# Redesigning a three-sided grip: lessons from a minibinder for a lipoyl-binding domain protein

The target is a lipoyl-binding domain-containing protein from Ignavibacteria, and the binder is a 66-residue minibinder.

Target sequence: MNSLIVEIGDKKAKLNISSDSKVKIDNKEYLYELIHLQNSTYLLKINNRFFKINNLNNSSTSLLLNIEGKEFTSTTKSLLQDKAEQLVSKKIKDNNYNLVNAPMPGLVLDIKVSVGDKIKKGDTLLILEAMKMENSIKSNYSGVIKEIFVDKNNPVEKGSKLISII

Starting binder sequence: QLSKKVFEAFLELNFPGEFKEYEKEQEEISSGKNKKKYEKEKLIANMLYWLQVGIGVLEEYFKANQ

Backbone model:
């Protein structure tokens, strides 16, 4: 028995597919019959009605379906994926998004981190050339590098966005 | 909205136990047989849910707009 979370627009449901003919959708059980016609085309029977469905596109997180001439987009995730996403979303909402800005005008000589790196307070993030000296720009935060707004050899002004940390 | 790399790093750093379960599941659904089964179940779930929602919601909409 597998549980999946399906989202369509603002609507979200948990589905348990227990067999080739039974599904439970948010505590209601339905009988269905799925017939694969050819290629990406299916005929689905539910509630004594038949529906023709074409699967137009499939990615890891979303589907594009044509059902009876209308196109629909949805997303699907496992319960565990959904739980992980909720934990992360809540933690980010409760914690601060931290932005590292240039403390002075200068030239970016080197970037010591990459997006996705785990960093600790005090870690050097990049080297800025200012007043003919190399200045190590260090993090005031522990966390994960979310975005880097500059490249090597970019000039920056005081206050320019450099790196965001979450 | 976070990239996968940033999401996984953040999950690992802040919720290491949950990350371990998450990582295990990702490995299971990426294997040949398990990947195909997972993609089939995703497809079926989307077809069934949309038809359940569409039958109730779309019929009411079309009746109201006729």
């Amino acid at each position: 028995m597998n549980s999946l979370i399906v989202e369509i627009g603002d609507k979200k449901a948990k589905l348990n597919i227990s067999s080739d003919s039974k599904v439970k959708i948010d505590n209601k059980e339905y009988l269905y019959e799925l017939i694969h016609l050819q290629n990406s085309t299916y005929l689905l029977k539910i509630n004594n009605r038949f529906f023709k469905i074409n699967n137009l596109n499939n990615s890891s997180t979303s589907l594009l379906l044509n059902i009876e001439g209308k196109e629909f987009t949805s997303t699907t995730k496992s319960l565990l994926q959904d739980k992980a996403e909720q934990l992360v979303s809540k933690k980010i909402k409760d914690n601060n998004y931290n932005l590292v800005n240039a403390p002075m005008p200068g030239l970016v000589l080197d970037i010591k981190v990459s997006v996705g790196d785990k960093i600790k307070k005090g870690d050097t993030l990049l080297i800025l050339e200012a007043m003919k000296m190399e200045n190590s720009i260090k993090s005031n935060y522990s966390g994960v590098i979310k975005e880097i707004f500059v490249d090597k050899n970019n000039p920056v002004e005081k206050g320019s966005k450099l790196i965001s940390i979450i | 909205q976070l990239s996968k790399k940033v999401f996984e790093a953040f999950l690992e750093l802040n919720f290491p136990g949950e990350f371990k379960e998450y990582e295990k599941e990702q490995e299971e659904i990426s294997s040949g047989k398990n990947k195909k089964k997972y993609e089939k179940e995703k497809l079926i779930a989307n077809m069934l849910y949309w038809l359940q929602v569409g039958i109730g919601v779309l019929e009411e909409y079309f009746k109201a707009n006729q």

Every structure and every outcome below, including the direction of each binding change, was computed, and none has been confirmed by measurement.

## 1. Glutamine 52 to lysine

We swapped in glutamine 52 to lysine, on the binder's third helix, and the mutant was predicted to bind just like the running best, which at this point was the starting design. Gln52 had rested on the target's Ile25 and hydrogen-bonded to its Tyr30. Lys52 still touched both residues but no longer made the hydrogen bond. Its long, flexible chain probably kept enough contact to offset that loss. The starting design stayed in place.

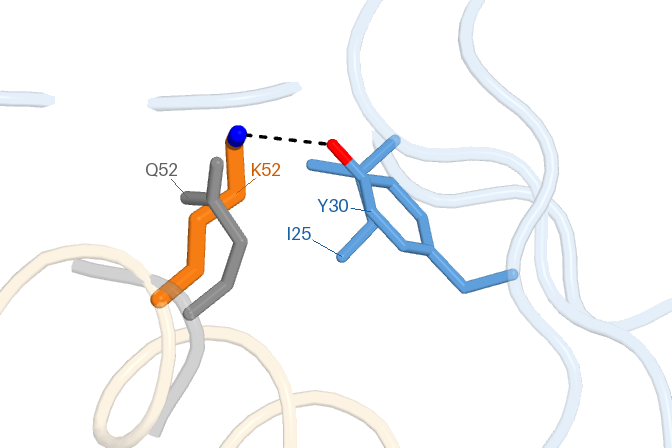
Glutamine 52 to lysine, with the old side chain in gray, the new one in orange and the target's Ile25 and Tyr30 in blue. In every panel, a dashed line is a polar contact in that particular model; the text goes by what most predictions agree on, which may be fewer bonds.

## 2. Lysine 5 to glutamine

We assessed lysine 5 to glutamine, on the first helix, and the mutant was expected to perform like the running best. Lys5 had hydrogen-bonded to the backbone of the target's Val115 and lain against Val115 and Gly116. Gln5 kept the hydrogen bond and the Gly116 contact, losing only the packing on Val115. Further off, the binder's Tyr49 lost its contact with the target's Lys12. Since either polar side chain can reach that backbone, the positive charge is probably not essential here. The starting design was kept.

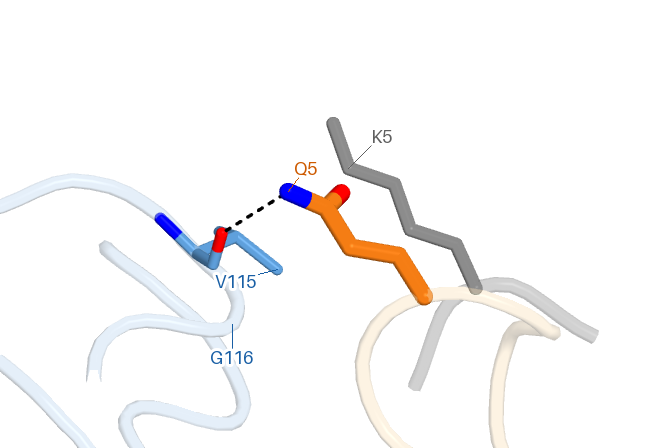
Lysine 5 to glutamine, beside the target's Val115 and Gly116.

## 3. Asparagine 46 to methionine

Swapped into the running best, the asparagine 46 to methionine change was predicted to impair binding to the target. Asn46, on the third helix, had touched the target's Leu63 and hydrogen-bonded to Ser74 and Thr76. Met46 touched more residues (Ser62, Leu63, Thr75 and Thr76) but made neither hydrogen bond, and the binder's Lys42 lost one of its own, to the backbone of Ser59. The likely reason is polarity: methionine's side chain cannot replace asparagine's hydrogen bonds to the serine and threonine here. The change was dropped.

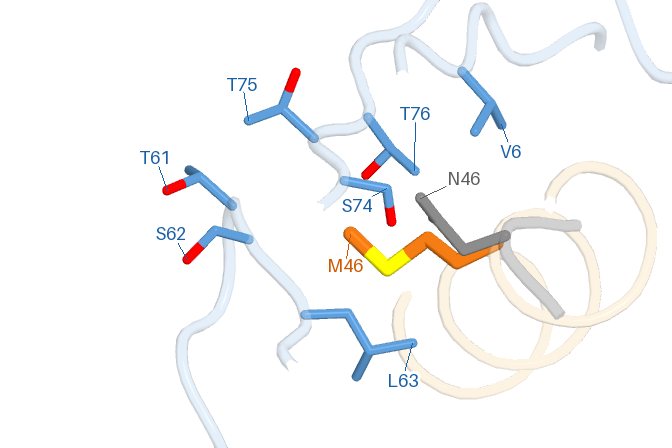
Asparagine 46 to methionine, among target residues including Leu63, Ser74 and Thr76.

## 4. Asparagine 46 to glutamine, methionine 47 to alanine, tryptophan 50 to glutamate

With these three changes, all on the third helix, the mutant likely ranked alongside the running best as a binder. Gln46 hydrogen-bonded to Ser74 and to the backbone of Leu63 and Phe72 on the target, so this position stayed polar and well connected. Ala47 kept only slight contacts where Met47 had packed on Leu34, Tyr42 and Ile53. Glu50 still lay against Ile8, Ile67 and Phe72, as Trp50 had. Gains at position 46 may have paid for the losses at position 47, but the trio cannot show which change did what. The starting design remained the one to beat.

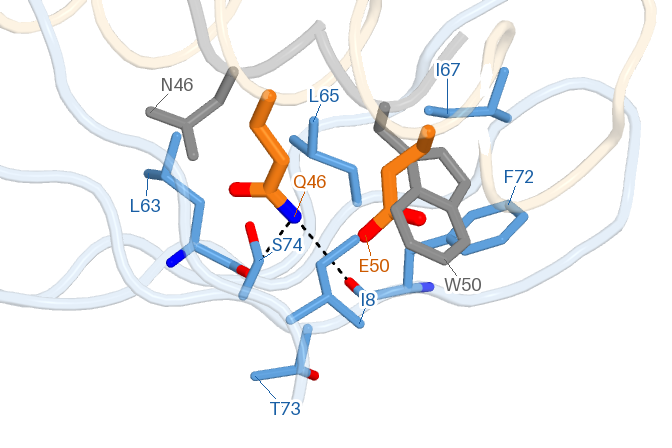
Asparagine 46 to glutamine and tryptophan 50 to glutamate, near the target's Leu63, Ile67, Phe72 and Ser74.

## 5. Asparagine 14 to tyrosine, glutamate 25 to tyrosine, lysine 42 to arginine

We swapped in this trio, one change on each of the first three helices, and the mutant was predicted to be a weaker binder. Tyr14 touched the target's Lys91, just as Asn14 had. Arg42 kept the hydrogen bonds to the backbone of Ser59 and Ser60 that Lys42 had made, and added a contact with Thr61. Glu25 had hydrogen-bonded to Ser78 and packed on Leu80; Tyr25 touched both, plus Asn2, without the hydrogen bond. That lost bond may have contributed, though the changes were never separated. None of the three went forward.

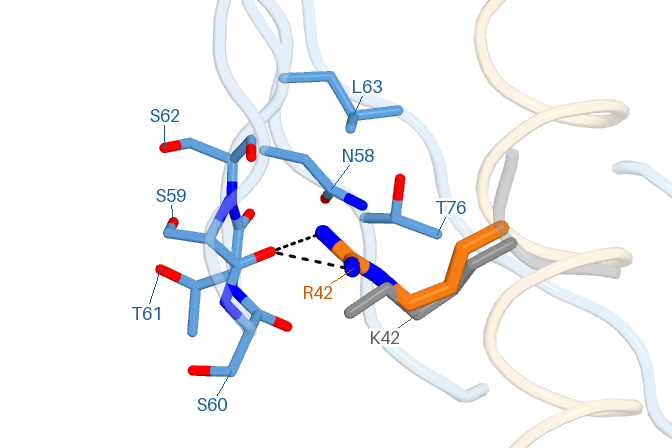
Lysine 42 to arginine, near the target's Ser59, Ser60, Thr61 and Thr76.

## 6. Phenylalanine 7 to aspartate, tyrosine 38 to glutamate, glutamate 59 to lysine

We assessed these three together, and the mutant was predicted to underperform the running best by a wide margin. The model gave no trustworthy placement for it, so there are no new contacts to read. In the running best, Phe7 on the first helix packed on the target's Ala84, Glu85 and Val88, Tyr38 on the third helix packed on Leu4, and Glu59 on the fourth had no steady contact. Two aromatic residues at the interface had become acids, and Asp7 would sit near the target's own Glu85, so lost packing and charge repulsion are plausible causes. The starting design stood.

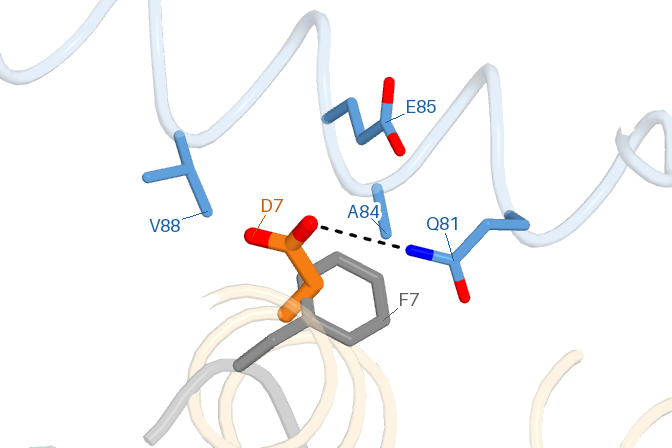
Phenylalanine 7 to aspartate, beside the target's Ala84, Glu85 and Val88.

## 7. Glutamate 18 to valine, glutamate 25 to tyrosine, tyrosine 38 to tryptophan

Swapped into the running best, these three changes were predicted to impair binding to the target severely. Again no reliable pose emerged. Before the change, Glu18 and Glu25 on the second helix lay against the target's Leu87 and Leu80, with Glu25 also hydrogen-bonded to Ser78, while Tyr38 packed on Leu4. Without a dependable structure, the contacts cannot explain so large a drop, nor point to one of the three. All were discarded.

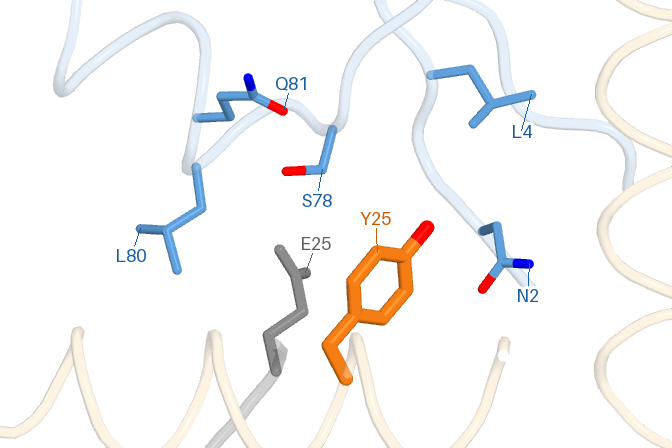
Glutamate 25 to tyrosine, near the target's Asn2, Ser78 and Leu80.

## 8. Phenylalanine 10 to tryptophan, leucine 43 to tryptophan, alanine 45 to glutamate

With this trio, the mutant likely ranked far below the running best as a binder. Phe10, on the first helix, had been surrounded by the target's Val88, Lys91, Ile92, Val144 and Ile166. On the third helix, Leu43 had packed on Tyr42 and Asn55, and Ala45 on Leu4 and Leu15. The model could not place the mutant confidently. Two larger side chains and a charge beside two leucines could each be hard to accommodate, but the shares of blame are unknown. The starting design held its place.

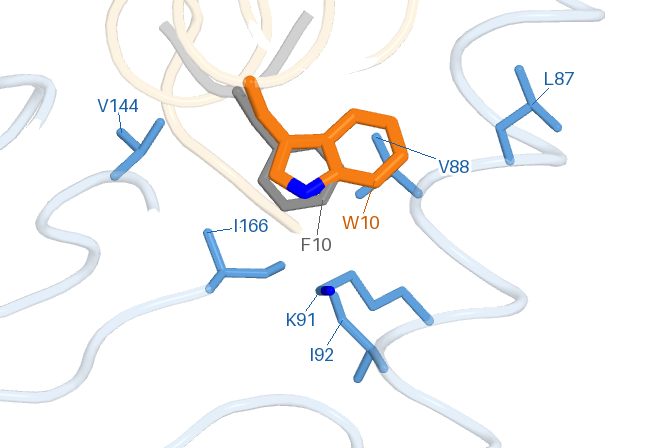
Phenylalanine 10 to tryptophan, among the target's Val88, Ile92, Val144 and Ile166.

## 9. Tryptophan 50 to glutamate

We swapped in tryptophan 50 to glutamate alone, and the mutant was predicted to bind just like the running best. Glu50 touched the same target residues as Trp50 (Ile8, Ile67 and Phe72) and added a hydrogen bond to Ser74. Elsewhere, the binder's Lys40 formed a salt bridge with Asp20, while Lys42 lost its hydrogen bond to the backbone of Ser59. The new polar contacts probably made up for giving up a large aromatic ring on a greasy patch. Trp50 stayed in the running best.

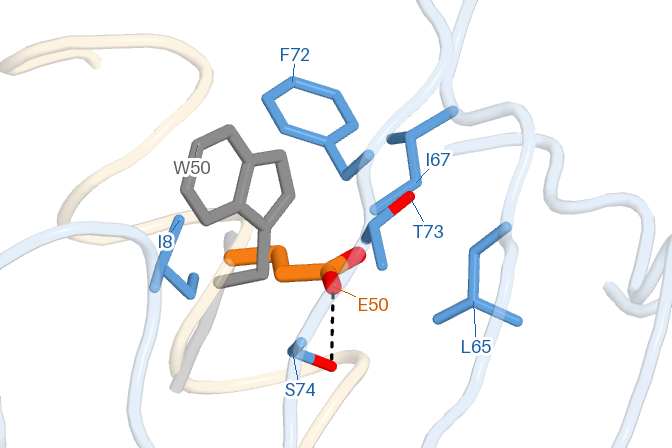
Tryptophan 50 to glutamate, beside the target's Ile8, Ile67, Phe72 and Ser74.

## 10. Leucine 2 to phenylalanine, valine 6 to isoleucine, phenylalanine 7 to tyrosine

We assessed these three changes near the start of the binder, and the mutant was predicted to underperform the running best by a large margin. Leu2, in the loop before the first helix, had packed on the target's Ile92, Lys146 and Ile166; Phe2 held no steady contact at all. Ile6 touched Val115 instead of Lys146, and Tyr7 kept all three of Phe7's contacts. Phe10 also let go of Ile92. The larger ring at position 2 may not have fitted where leucine did, though the trio leaves that unproven. The starting design was retained.

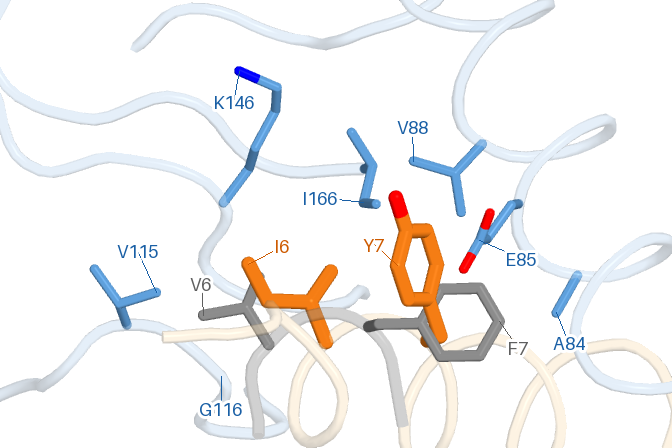
Valine 6 to isoleucine and phenylalanine 7 to tyrosine, near the target's Ala84, Glu85, Val88, Val115 and Lys146.

## 11. Glutamate 21 to aspartate, tyrosine 22 to arginine, glutamate 41 to serine

Swapped into the running best, these changes were predicted to impair binding to the target drastically. On the second helix, Glu21 had packed on the target's Leu80 and Tyr22 had only grazed Leu80, Gln81 and Ala84. On the third, Glu41 had hydrogen-bonded to Asn2. Those modest contacts do not account for such a large loss, and the model offered no reliable pose to examine. None of the changes was carried forward.

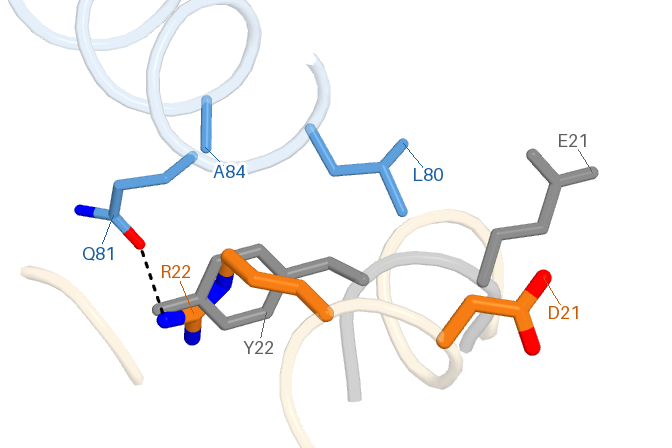
Tyrosine 22 to arginine and glutamate 21 to aspartate, near the target's Leu80, Gln81 and Ala84.

## 12. Glutamine 26 to isoleucine

With glutamine 26 to isoleucine, on the second helix, the mutant likely ranked below the running best as a binder. Gln26 had made only a marginal contact with the target's Gln81, and Ile26 made no steady one. Elsewhere, the binder's Glu12 gained packing on Lys118 while Val53 lost Lys11. A greasy side chain probably suits a polar neighbor like Gln81 less well, though such small shifts explain the result only in part. Gln26 was restored.

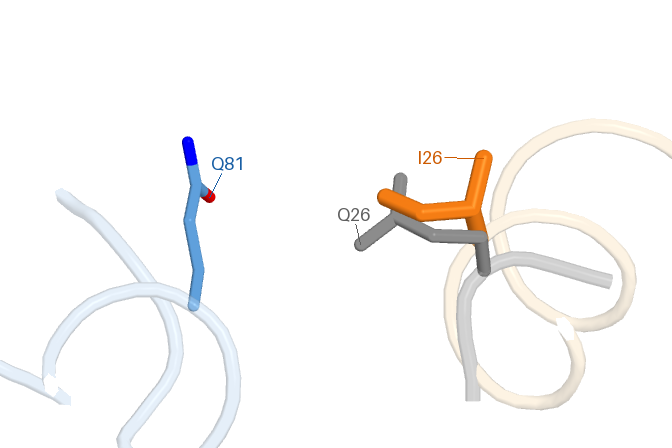
Glutamine 26 to isoleucine, beside the target's Gln81.

## 13. Leucine 43 to threonine

We swapped in leucine 43 to threonine, on the third helix, and the mutant was predicted to be a weaker binder. Leu43 had packed on the target's Tyr42 and Asn55; Thr43 left both and touched Leu63 instead. Tyr38 and Trp50 each picked up a hydrogen bond, but Lys42 and Asn46 each lost one, and Tyr49 lost its contact with Lys11. Threonine is smaller and more polar than leucine, so it probably filled this spot less well. The starting design carried on.

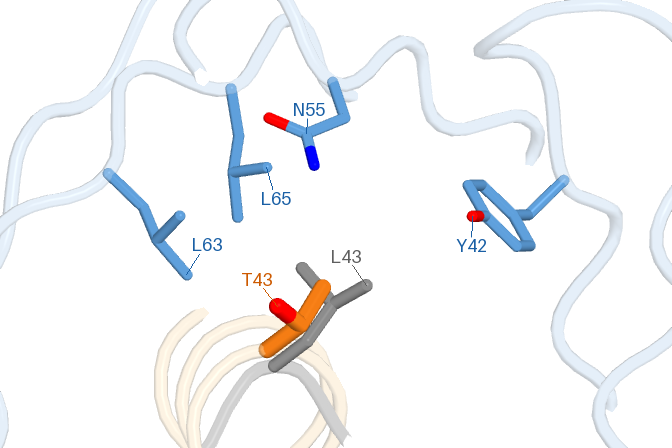
Leucine 43 to threonine, near the target's Tyr42, Asn55 and Leu63.

## 14. Glutamate 25 to proline

We assessed glutamate 25 to proline, and the mutant was predicted to underperform the running best by a very wide margin. Glu25 sits within the second helix, where it had hydrogen-bonded to the target's Ser78 and packed on Leu80. The model produced no pose worth trusting for the mutant. Proline disrupts helices, so the damage probably went beyond one lost hydrogen bond to the shape of the binder itself. Glu25 stayed.

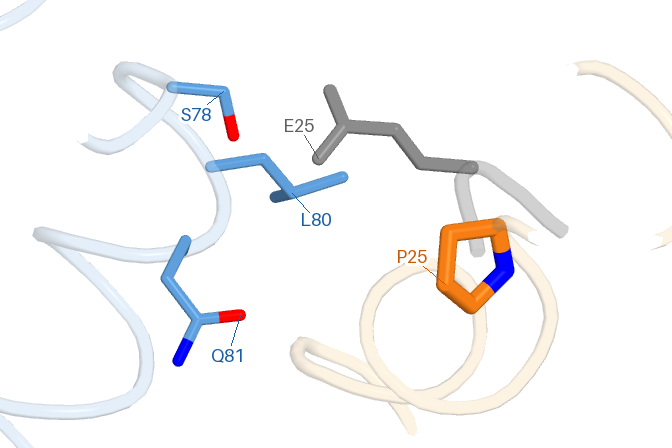
Glutamate 25 to proline, laid onto the earlier design's pose, near the target's Ser78, Leu80 and Gln81.

## 15. Tryptophan 50 to isoleucine

Swapped into the running best, the tryptophan 50 to isoleucine change was predicted to boost binding to the target. Ile50 kept Trp50's contacts with Ile8, Ile67 and Phe72 and added Leu65. Lys40 gained a salt bridge with Asp20, while Ile55 lost Phe51. That same salt bridge had appeared with Glu50, which brought no gain, so it is unlikely to be the whole story. More likely, a compact greasy side chain suits this greasy patch better than either a bulky ring or a charge. Ile50 was carried forward, making this mutant the new running best.

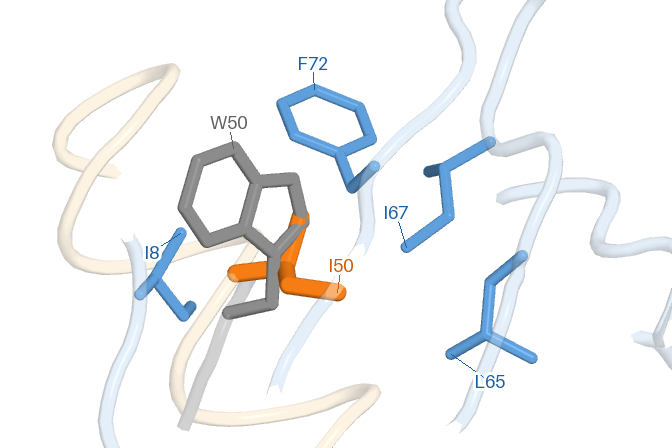
Tryptophan 50 to isoleucine, among the target's Ile8, Leu65, Ile67 and Phe72.

## 16. Glutamate 41 to leucine, lysine 42 to methionine, tyrosine 61 to phenylalanine

With these three changes added to the Ile50 design, the mutant likely ranked alongside the running best as a binder. Leu41 packed on the target's Ile17, as Glu41 had. Met42 lost Lys42's hydrogen bonds to the backbone of Ser59 and Ser60 but still touched Ser60, Thr61 and Thr76. On the fourth helix, Phe61 gave up a hydrogen bond to the backbone of Leu31 and contacts with Tyr30 and Ile46, keeping Asn47. Small gains by Ala45 and Ile55, onto Leu4 and Phe72, may have balanced these losses. The Ile50 design was left unchanged.

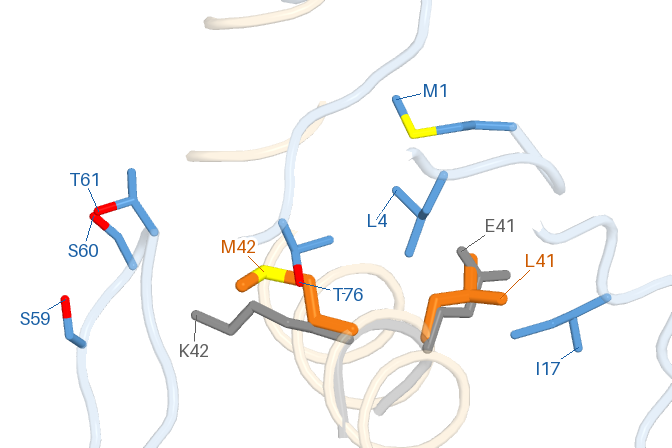
Lysine 42 to methionine and glutamate 41 to leucine, near the target's Ile17, Ser60, Thr61 and Thr76.

## 17. Leucine 11 to phenylalanine

We swapped in leucine 11 to phenylalanine, on the first helix, and the mutant was predicted to be a weaker binder. Leu11 had packed on the target's Ala84 and Val88; Phe11 kept Ala84 but traded Val88 for Leu87. Its neighbors shifted too: Phe10 lost Val88, Phe7 lost Glu85, and Glu12 lost its salt bridge with Lys118, despite new contacts with Leu87 and Lys83. The bigger ring probably needed more room than this spot offers. Leu11 was kept.

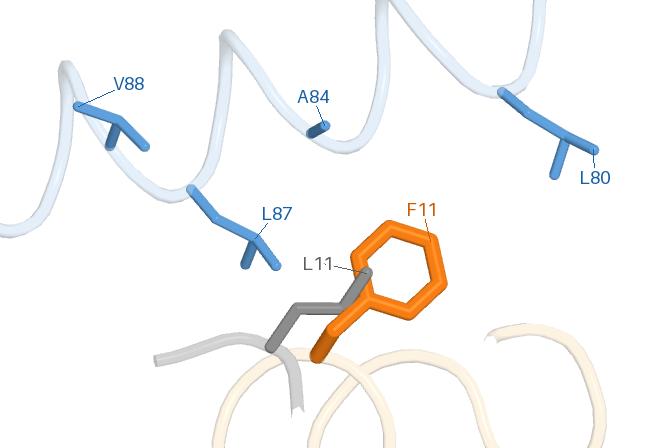
Leucine 11 to phenylalanine, among the target's Ala84, Leu87 and Val88.

## 18. Glutamate 41 to methionine, lysine 42 to arginine, leucine 48 to methionine

We assessed this third-helix trio, and the mutant was predicted to outperform the running best. Glu41 had touched only the target's Ile17; Met41 reached Met1, Asn2 and Leu4 as well. Arg42 hydrogen-bonded to the backbone of Ser59 and Ser62 and packed on Leu63 and Thr76. Met48 kept Val23 but exchanged Tyr32 and Leu44 for Tyr30 and Ile46. The wider greasy contact at position 41 is a plausible contributor, but the three were not tested apart. All three joined Ile50 in the new running best.

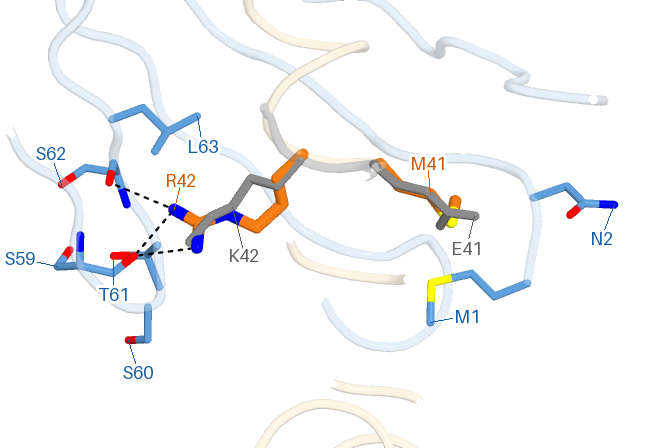
Lysine 42 to arginine and glutamate 41 to methionine, near the target's Met1, Asn2, Ser59, Ser62 and Leu63.

## 19. Tyrosine 38 to glutamine

Swapped into the running best, the tyrosine 38 to glutamine change was predicted to impair binding to the target. Tyr38, on the third helix, had packed on the target's Met1 and Leu4; Gln38 held no steady contact. Nearby, Glu25 lost Met1, Gln26 lost a hydrogen bond to Gln81, and Arg42 lost one to the backbone of Ser62. Glutamine lacks the aromatic ring that probably covered those two greasy residues. Tyr38 was retained.

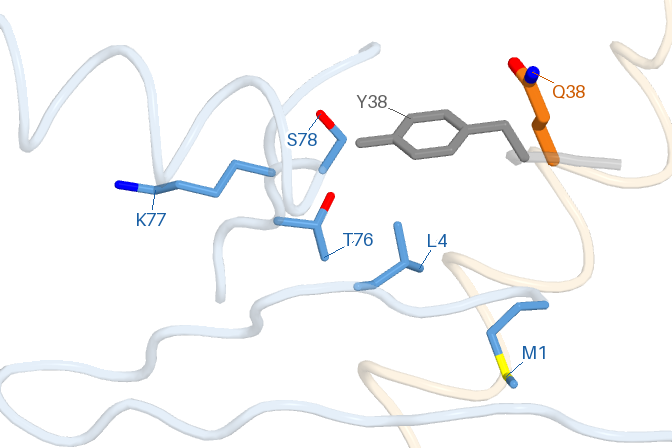
Tyrosine 38 to glutamine, near the target's Met1, Leu4 and Ser78.

## The final design

The best design overall was the mutant from the eighteenth trial, which carries methionine 41, arginine 42, methionine 48 and isoleucine 50. It was predicted to be a far stronger binder than the starting design, with a confidently modelled interface.

Final binder sequence: QLSKKVFEAFLELNFPGEFKEYEKEQEEISSGKNKKKYEKMRLIANMMYILQVGIGVLEEYFKANQ

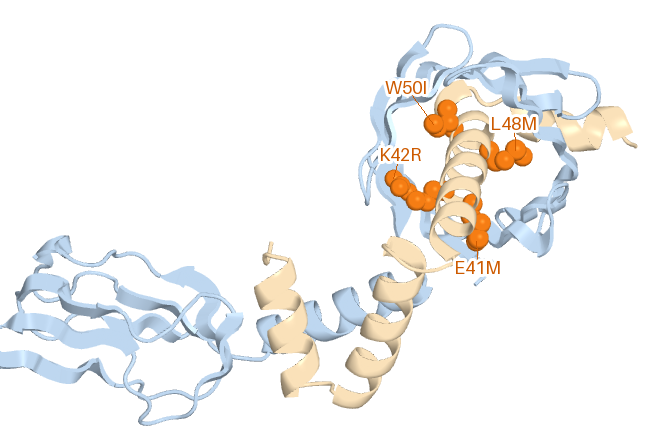
The whole final complex, with the target in pale blue, the binder in pale orange and the side chains that differ from the start as orange spheres.

## What this target wants from a binder

The predictions favor a binder that grips two surfaces. Its first helix lies along the target's helix from Leu80 to Ile92 and the nearby residues around Val115 and Val144, and its third helix crosses the target's strands.

On the third helix, position 50 favors a compact greasy side chain over Ile8, Leu65, Ile67 and Phe72; tryptophan and glutamate were serviceable but ranked lower. Position 43 favors leucine over threonine, and position 38 favors tyrosine over glutamine against Met1 and Leu4. Position 46 wants a polar side chain that can hydrogen-bond near Ser74: asparagine served well, glutamine was tolerated within a trio, and methionine fell short. Methionine at 41 and 48 and arginine at 42 came with a gain, but only together, and arginine 42 also appeared in a losing trio.

On the first helix, position 11 favors leucine over the larger phenylalanine. Phe7 and Phe10 fill greasy sites and look worth keeping, though they were changed only in company. On the second, Gln26 did better than isoleucine, and Glu25 is best left alone: proline there was disastrous, and tyrosine appeared only in losing trios. Positions 5 and 52 look forgiving, accepting glutamine and lysine respectively.

What to avoid, then, is proline inside a helix, greasy side chains where the target offers hydrogen bonds, and larger rings where a leucine already fits. Acids in place of greasy contact residues are a risk too, though position 50 tolerated one. Changing several contact residues at once often ended badly in these predictions, and it hid which change was to blame.